# Fitting a nanobody to an IclR family regulator

We begin with a nanobody that sits against its target, an IclR family transcriptional regulator from Acetobacteraceae, mainly through its CDR3 loop.

Target sequence: MTEADSEISLTFVKGLAVLRAFGKGKEGMTVAELAREVGQTRATTRRLVRTLEMLGYVTADGTRYMPTPLTLKLGLGFLHSRSIGQLVSPVLHEESLVVGEPVSLALLSGNELVYVVHVPTAAKIEMAGYTTGSSLPLVKTAMGLATLAFRSRAGAIALLPPDLPAPDQQALEQALDTIKAQGFAHVPDVNGKAFHAIAVPAFGLKTQDAVGALGIVYPNGQYDIDHLHDVIVPNLHKCARYIATAL

Starting nanobody: QVQLVESGGGLVQAGGSLRLSCAASGSTFKFNAMGWYRQAPGKQRELVAAITSAGRIKYADSVKGRFTISRGNAKNTVYLQMNSLSVEDTAVYYCAATVYIIFLREYNEDFFHYWGQGTQVTVSS

Folding the sequences together gives this model.
Amino acid sequence: MTEADSEISLTFVKGLAVLRAFGKGKEGMTVAELAREVGQTRATTRRLVRTLEMLGYVTADGTRYMPTPLTLKLGLGFLHSRSIGQLVSPVLHEESLVVGEPVSLALLSGNELVYVVHVPTAAKIEMAGYTTGSSLPLVKTAMGLATLAFRSRAGAIALLPPDLPAPDQQALEQALDTIKAQGFAHVPDVNGKAFHAIAVPAFGLKTQDAVGALGIVYPNGQYDIDHLHDVIVPNLHKCARYIATAL
Amino acid sequence: QVQLVESGGGLVQAGGSLRLSCAASGSTFKFNAMGWYRQAPGKQRELVAAITSAGRIKYADSVKGRFTISRGNAKNTVYLQMNSLSVEDTAVYYCAATVYIIFLREYNEDFFHYWGQGTQVTVSS
Repeated sequence: MTEADSEISLTFVKGLAVLRAFGKGKEGMTVAELAREVGQTRATTRRLVRTLEMLGYVTADGTRYMPTPLTLKLGLGFLHSRSIGQLVSPVLHEESLVVGEPVSLALLSGNELVYVVHVPTAAKIEMAGYTTGSSLPLVKTAMGLATLAFRSRAGAIALLPPDLPAPDQQALEQALDTIKAQGFAHVPDVNGKAFHAIAVPAFGLKTQDAVGALGIVYPNGQYDIDHLHDVIVPNLHKCARYIATAL
Repeated sequence: QVQLVESGGGLVQAGGSLRLSCAASGSTFKFNAMGWYRQAPGKQRELVAAITSAGRIKYADSVKGRFTISRGNAKNTVYLQMNSLSVEDTAVYYCAATVYIIFLREYNEDFFHYWGQGTQVTVSS
């Protein structure tokens, strides 16, 4: 966009940044912590926090501020307009029963994916922070790679970190070719030893590029490769086609 | 049942050459990477070389310039040409294969699903 577009409210940009910063803290945050996280002065951050408190989005407990349930209403427009609760969640639930693992949906937003449907269970211990609304990177995740592989190559490259070394980008592009040819991405999870991930691209009815991905995380050793290839992957693709009307 | 079978090991004099082969049987799918690991007595197993289905190659520093990995014409077949062998190359050499996409991770042996039983390479001085 243009430099400092005169129609852009910098105060509103900063206010949203402060509100999003609460996703980083597990038990609330002080004004000092928020200021450091968003790169603003304490004075500016204090005014923004007090405004959010006045509006009811955050509340104070001593020197720490915490989001209120009102913040959940900010997402209702997206969830209602996309029939997430009425179509996507029930379809993913049914597919989760068929596959035997929770099936998750994440959608591309900017240069990352955002979980739209993701319900971790105690039986499948996962790293903290992966709930509906959590972000995950496009590189090094099965869902990210599946999304990138089913976009135009120029479009996929435009989403990459700008400081990715050229040999790493070359390796990624070759991996995307493999993923596109086989139809899915299959990678170890963050820990590599405990869980693995497999994902397929998700499309809207009229989109040519993937808008996100569907995937599972499953325990190491749970499935042989033939079961993953011949049963789980086709079911994930079927699921992606069923939900395309909501995407 | 997927099985990886190595061949081509044996005894060789220092400075000599050997060519290892590995073929997979019982697989209906193409591996995204295949490679070779080795384990000398009393040492940890280490990567020697790996090659992806797209032709991307990784060598251990200790074998660069002396060893060449390649894929065969047959599906899921890999070769290791070992030249200028020294006594430090003496080890059991294992073929390994994976269906994972491993482009940005180190070639960690934990990411390989299938392993051969190994073939002995002994380099005499």

All structures and binding outcomes here are computed, not measured. Numbering is sequential along each chain, not by an antibody scheme, and every residue named above position 125 is the target's.

In CDR3, Tyr100 lies against target strand residues His186 to Pro188 and His196, Ile101 makes a backbone-to-backbone hydrogen bond with His186, and Phe103 covers a hydrophobic patch around Leu145 and Leu172. The binder's Phe29, Val99, His113 and Tyr114 gather around target Ile225, while CDR2 touches a helix at Ala171 and Gln174. Each mutant is made from, and compared with, the best design so far: the parent sequence.

## 1. Positions 56, 110 and 111

If the binder carried lysine in place of Arg56, methionine in place of Asp110 and tyrosine in place of Phe111, would binding strengthen? No, it is predicted to weaken. Position 56 still touches target Ala171, 111 still touches Pro188, and 110 still lacks a steady partner, so the contacts leave the loss unexplained.

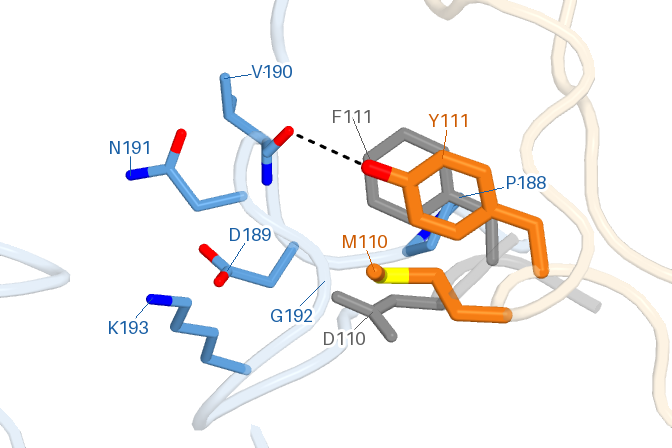
Tyrosine in place of Phe111 and methionine in place of Asp110 near target Pro188 to Lys193, with old side chains gray, new ones orange and target residues blue. Only one of the repeated predictions is pictured each time, with dashes for its possible hydrogen bonds; the text goes by what most predictions agree on, which may be fewer bonds.

## 2. Positions 99, 101 and 114

Would we miss a better binder by skipping alanine in place of Val99, leucine in place of Ile101 and arginine in place of Tyr114? No, predicted binding declines sharply. Val99 and Tyr114 normally meet target Ile225, and Ile101 meets Thr178 and Ile179. The mutant cannot be placed reliably, so disrupted hydrophobic packing is only a guess.

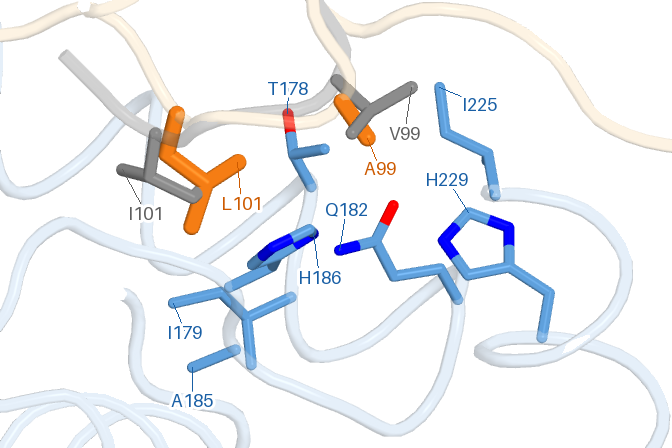
Leucine in place of Ile101 and alanine in place of Val99, with target Ile179, His186 and Ile225.

## 3. Positions 29, 101 and 110

Do serine in place of Phe29, valine in place of Ile101 and glutamate in place of Asp110 leave the target bound more firmly? No, about as firmly in the model. Ser29 trades packing against target Ile225 for hydrogen bonds to Asp226 and His229, Val101 keeps the backbone bond, and Glu110 forms a salt bridge with Lys193. Polar gains may simply offset lost packing, and the parent sequence stays.

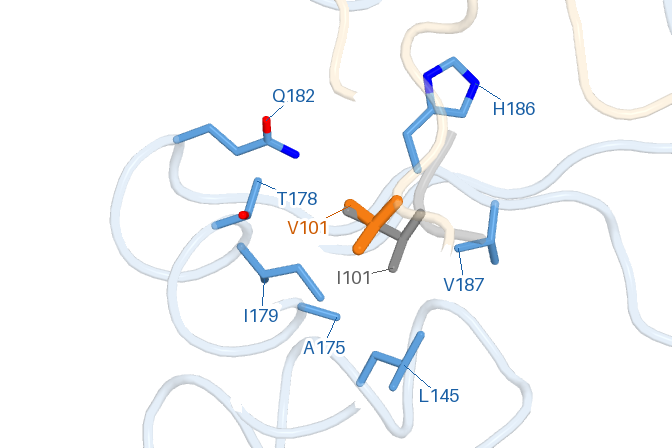
Valine in place of Ile101, with target Ala175, Ile179 and His186.

## 4. Positions 32, 53 and 101

Is a mutant with leucine in place of both Asn32 and Ser53, and tyrosine in place of Ile101, a stronger binder? No, it is predicted to be far weaker. The original Asn32 and Ser53 only graze target Thr178, whereas Ile101 sits between helix and strand. Tyrosine might crowd that space, but with no dependable structure we cannot assign blame.

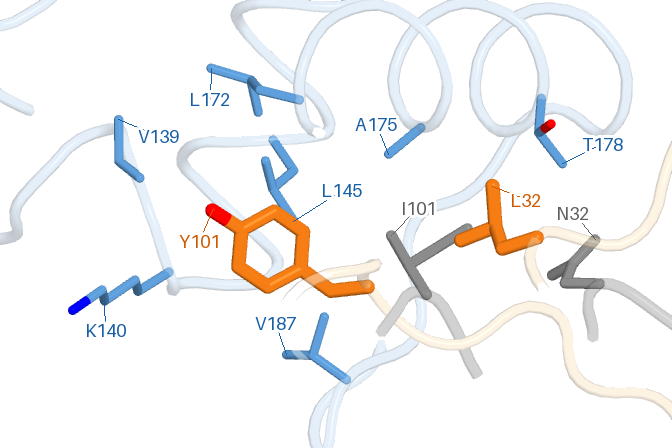
Tyrosine in place of Ile101 and leucine in place of Asn32, with target Leu145, Ala175 and Thr178.

## 5. Position 56

Would we prefer serine in place of Arg56 for engaging the target? Yes, it is predicted to bind better. Arginine rests against target Ala171, while the small serine hydrogen-bonds to Gln174. CDR3 also shifts: Ile102 gains Pro188, Arg105 forms a salt bridge with Asp168 as Leu104 leaves it, and Phe103 loses Val139. The benefit may therefore be partly indirect. Ser56 joins the parent sequence.

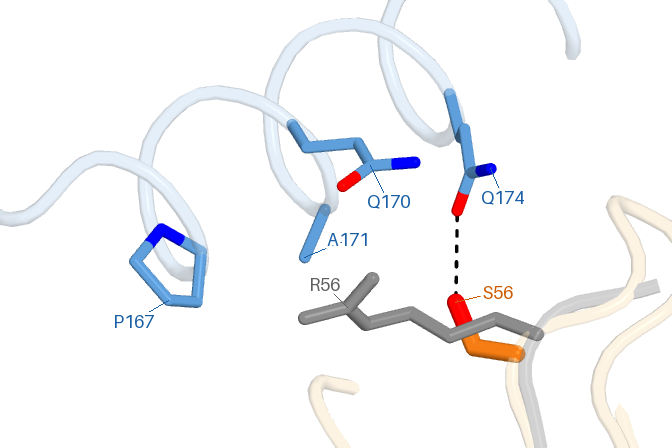
Serine in place of Arg56, with target Ala171 and Gln174.

## 6. Positions 99, 100 and 114

Would alanine in place of Val99, with threonine in place of both Tyr100 and Tyr114, change binding? Yes, modelled binding is much weaker. Val99 normally meets target Ile225 and His229, Tyr100 covers the strands, and Tyr114 brushes Ile225. No trustworthy arrangement emerges for the mutant, but shrinking all three plausibly removes too much packing surface.

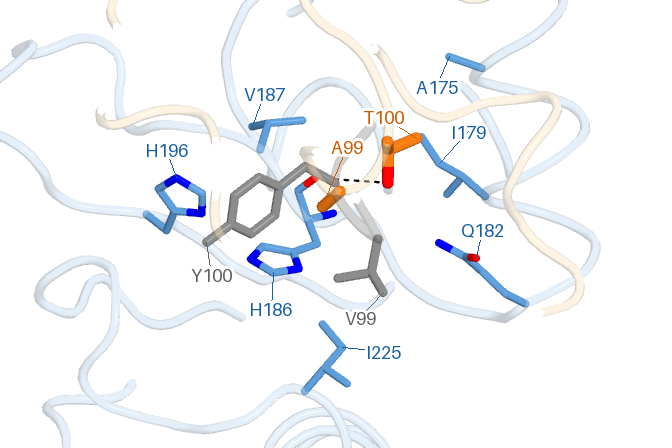
Threonine in place of Tyr100 and alanine in place of Val99, with target His186, His196 and Ile225.

## 7. Position 111

If the binder carried valine in place of Phe111, would its grip tighten? No, it is expected to loosen. The ring spans target Pro188, Val190 and Gly192, whereas valine scarcely reaches Pro188, which the binder's Ile102 also loses. This target loop seems to need a broader side chain.

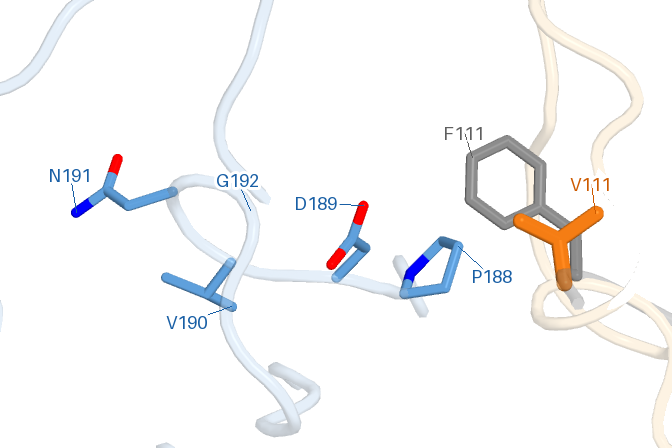
Valine in place of Phe111, with target Pro188, Val190 and Gly192.

## 8. Positions 29, 54 and 100

Suppose we pass over histidine in place of Phe29, lysine in place of Ala54 and leucine in place of Tyr100: do we miss a better binder? Yes, predicted binding improves. His29 hydrogen-bonds to target Asp226, which a phenyl ring cannot do, and Lys54 keeps the Gln174 contact. Leu100 gives up a hydrogen bond to His196 but adds packing against Val187. All three replacements carry forward, though this mutant cannot separate their contributions.

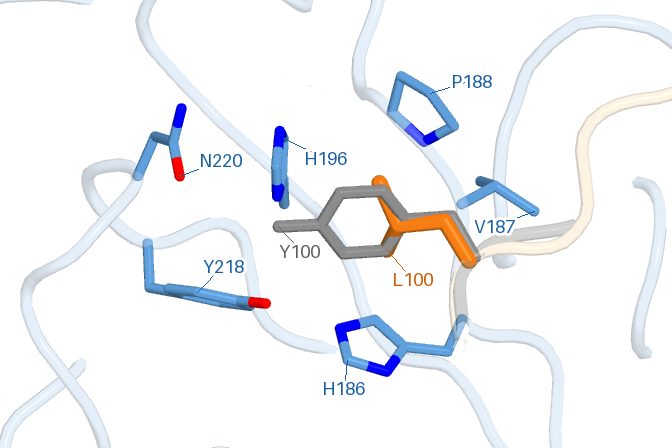
Leucine in place of Tyr100, with target His186, Val187, Pro188 and His196.

## 9. Position 99

Does asparagine in place of Val99 hold the target more firmly? No, far less firmly, by prediction. Valine nestles against target Ile225 and His229; asparagine keeps Ile225, loses His229 and hydrogen-bonds to His186. Burying an amide means stripping away its water, a cost the new bond probably fails to repay.

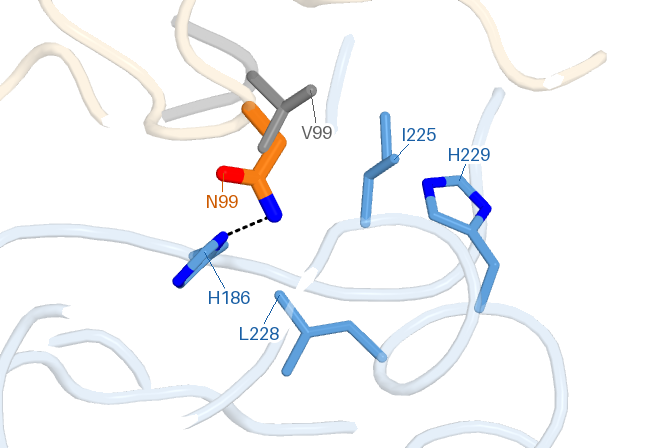
Asparagine in place of Val99, with target His186, Ile225 and His229.

## 10. Position 56

Is the binder stronger with asparagine in place of Ser56? No, the predictions are about equivalent. Serine now only skims target Gln174, and the longer asparagine hydrogen-bonds to it, perhaps no more favorably than water would. We keep serine.

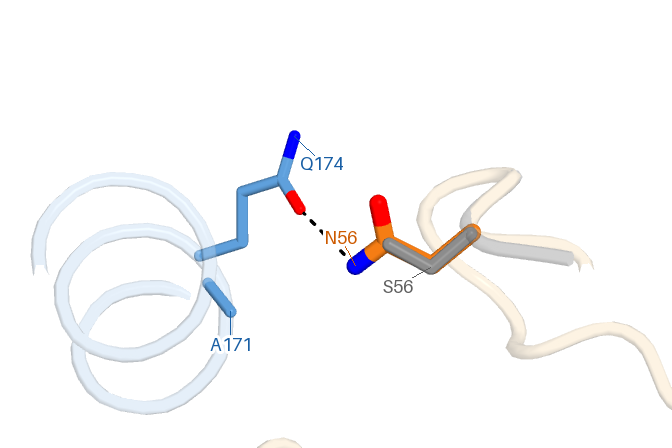
Asparagine in place of Ser56, with target Ala171 and Gln174.

## 11. Positions 100, 101 and 111

Would asparagine in place of Leu100, valine in place of Ile101 and tyrosine in place of Phe111 be preferable? No, the parent sequence is predicted to bind far better. Asn100 adds hydrogen bonds to target His186, Val187 and His196, where leucine simply packs. However, position 101 loses Thr178, 111 loses Gly192, and Phe103 loses Ala171 and Leu172. The new bonds apparently cannot make up for the lost packing.

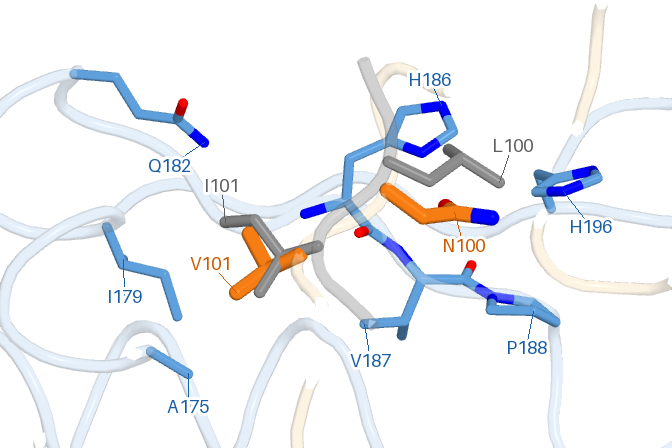
Valine in place of Ile101 and asparagine in place of Leu100, with target Ile179, His186 and His196.

## 12. Position 54

Would arginine in place of Lys54 make any difference? No, computed binding is essentially unchanged. Arginine keeps target Gln174 and adds a salt bridge to Asp177, while Arg105 pairs with Asp168. Charge pairs often gain little when water competes for them, which may apply here. Lysine stays.

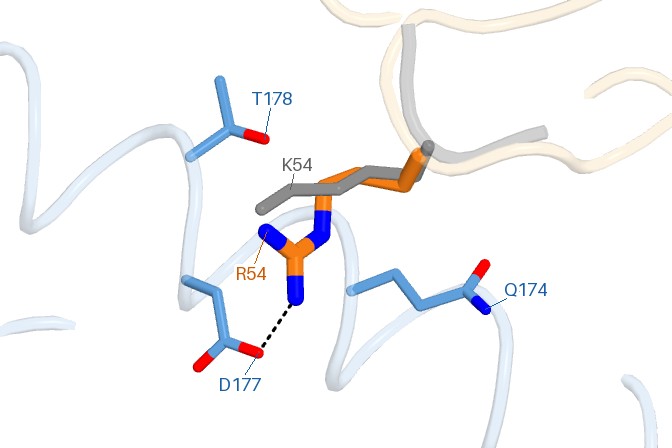
Arginine in place of Lys54, with target Gln174, Asp177 and Thr178.

## 13. Positions 28, 30 and 110

With lysine in place of Thr28, isoleucine in place of Lys30 and glutamate in place of Asp110, would binding get stronger? Yes, it is predicted to strengthen. Position 28, previously without a steady partner, forms a salt bridge with target Asp230. Position 30 remains free, and Glu110 keeps aspartate's contacts with Lys193 and Asn220. The bridge is a plausible contributor, but the binder's Leu104 and Arg105 also gain contacts, and no replacement is tested alone. We adopt all three.

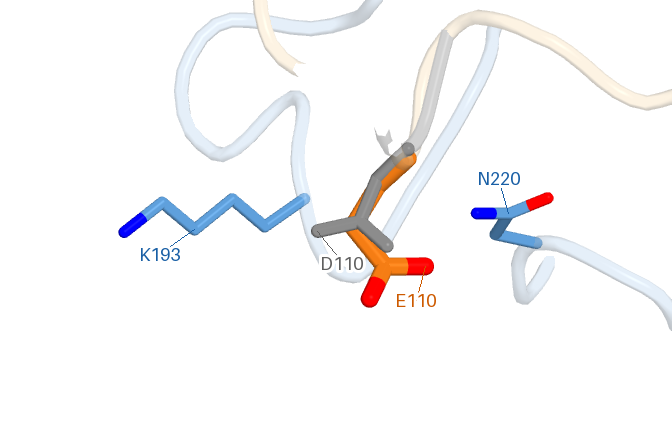
Glutamate in place of Asp110, with target Lys193 and Asn220.

## 14. Position 101

Would leaving out the mutant with valine in place of Ile101 cost us a better binder? No, it is expected to bind about the same. Valine loses target Thr178 and Ile179 but retains Ala175 and the backbone bond to His186, suggesting that isoleucine's extra carbon is dispensable. The parent sequence keeps isoleucine.

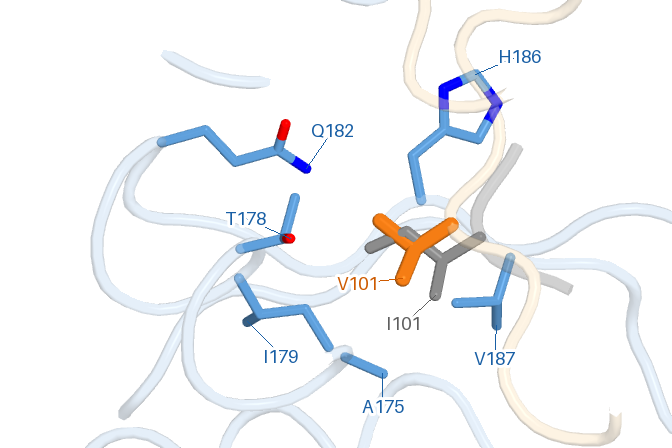
Valine in place of Ile101, with target Ala175, Thr178, Ile179 and His186.

## 15. Position 100

Does tyrosine in place of Leu100 leave the target more firmly bound? No, much less firmly in the model. Tyrosine regains its hydrogen bond to target His196 but loses Val187, while Ile101 loses Ala175 and Glu110 loses Lys193 and Asn220. The larger ring probably disturbs how CDR3 settles, and this lone replacement supports leucine's value in this background.

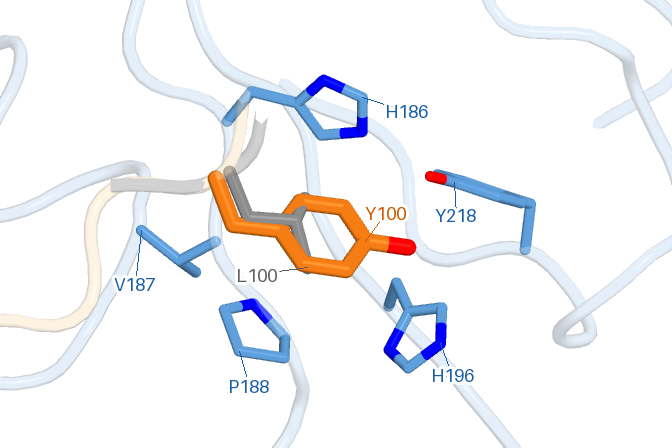
Tyrosine in place of Leu100, with target His186, Val187, Pro188 and His196.

## What this target wants

The best design is mutant 13, predicted to bind far better than the start. It carries the replacements Lys28, His29, Ile30, Lys54, Ser56, Leu100 and Glu110.

Final nanobody: QVQLVESGGGLVQAGGSLRLSCAASGSKHIFNAMGWYRQAPGKQRELVAAITSKGSIKYADSVKGRFTISRGNAKNTVYLQMNSLSVEDTAVYYCAATVLIIFLREYNEEFFHYWGQGTQVTVSS

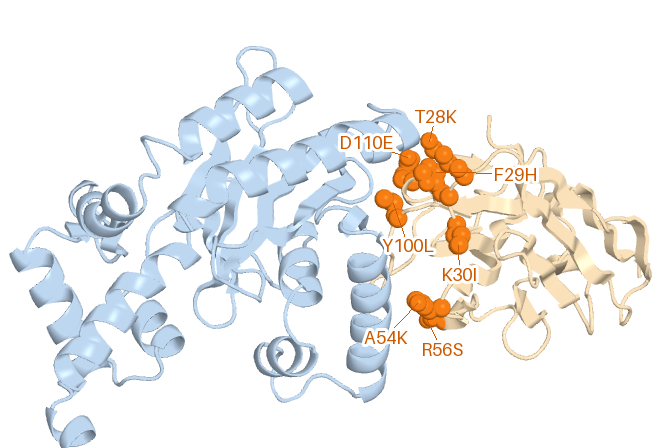
The final complex, with the target pale blue, the binder pale orange and side chains that differ from the start as orange spheres.

The predictions favor a hydrophobic CDR3 core: valine at 99 against target Ile225 and His229, leucine at 100 on the strands, isoleucine or valine at 101 with its backbone bonded to His186, and phenylalanine at 111 over Pro188. The binder's Phe103 covers the helical patch, though it is never varied.

Around that core, they favor serine or asparagine at 56 and accept lysine or arginine at 54. Lys28, His29 and Glu110 complement target Asp230, Asp226 and Lys193, but their support comes only from combined replacements.

They argue against asparagine at 99, tyrosine at 100 and valine at 111, and more tentatively against small polar residues at 100, leucine or tyrosine at 101 and tyrosine at 111. Above all, they discourage trading well-fitted hydrophobic packing in the core for extra hydrogen bonds.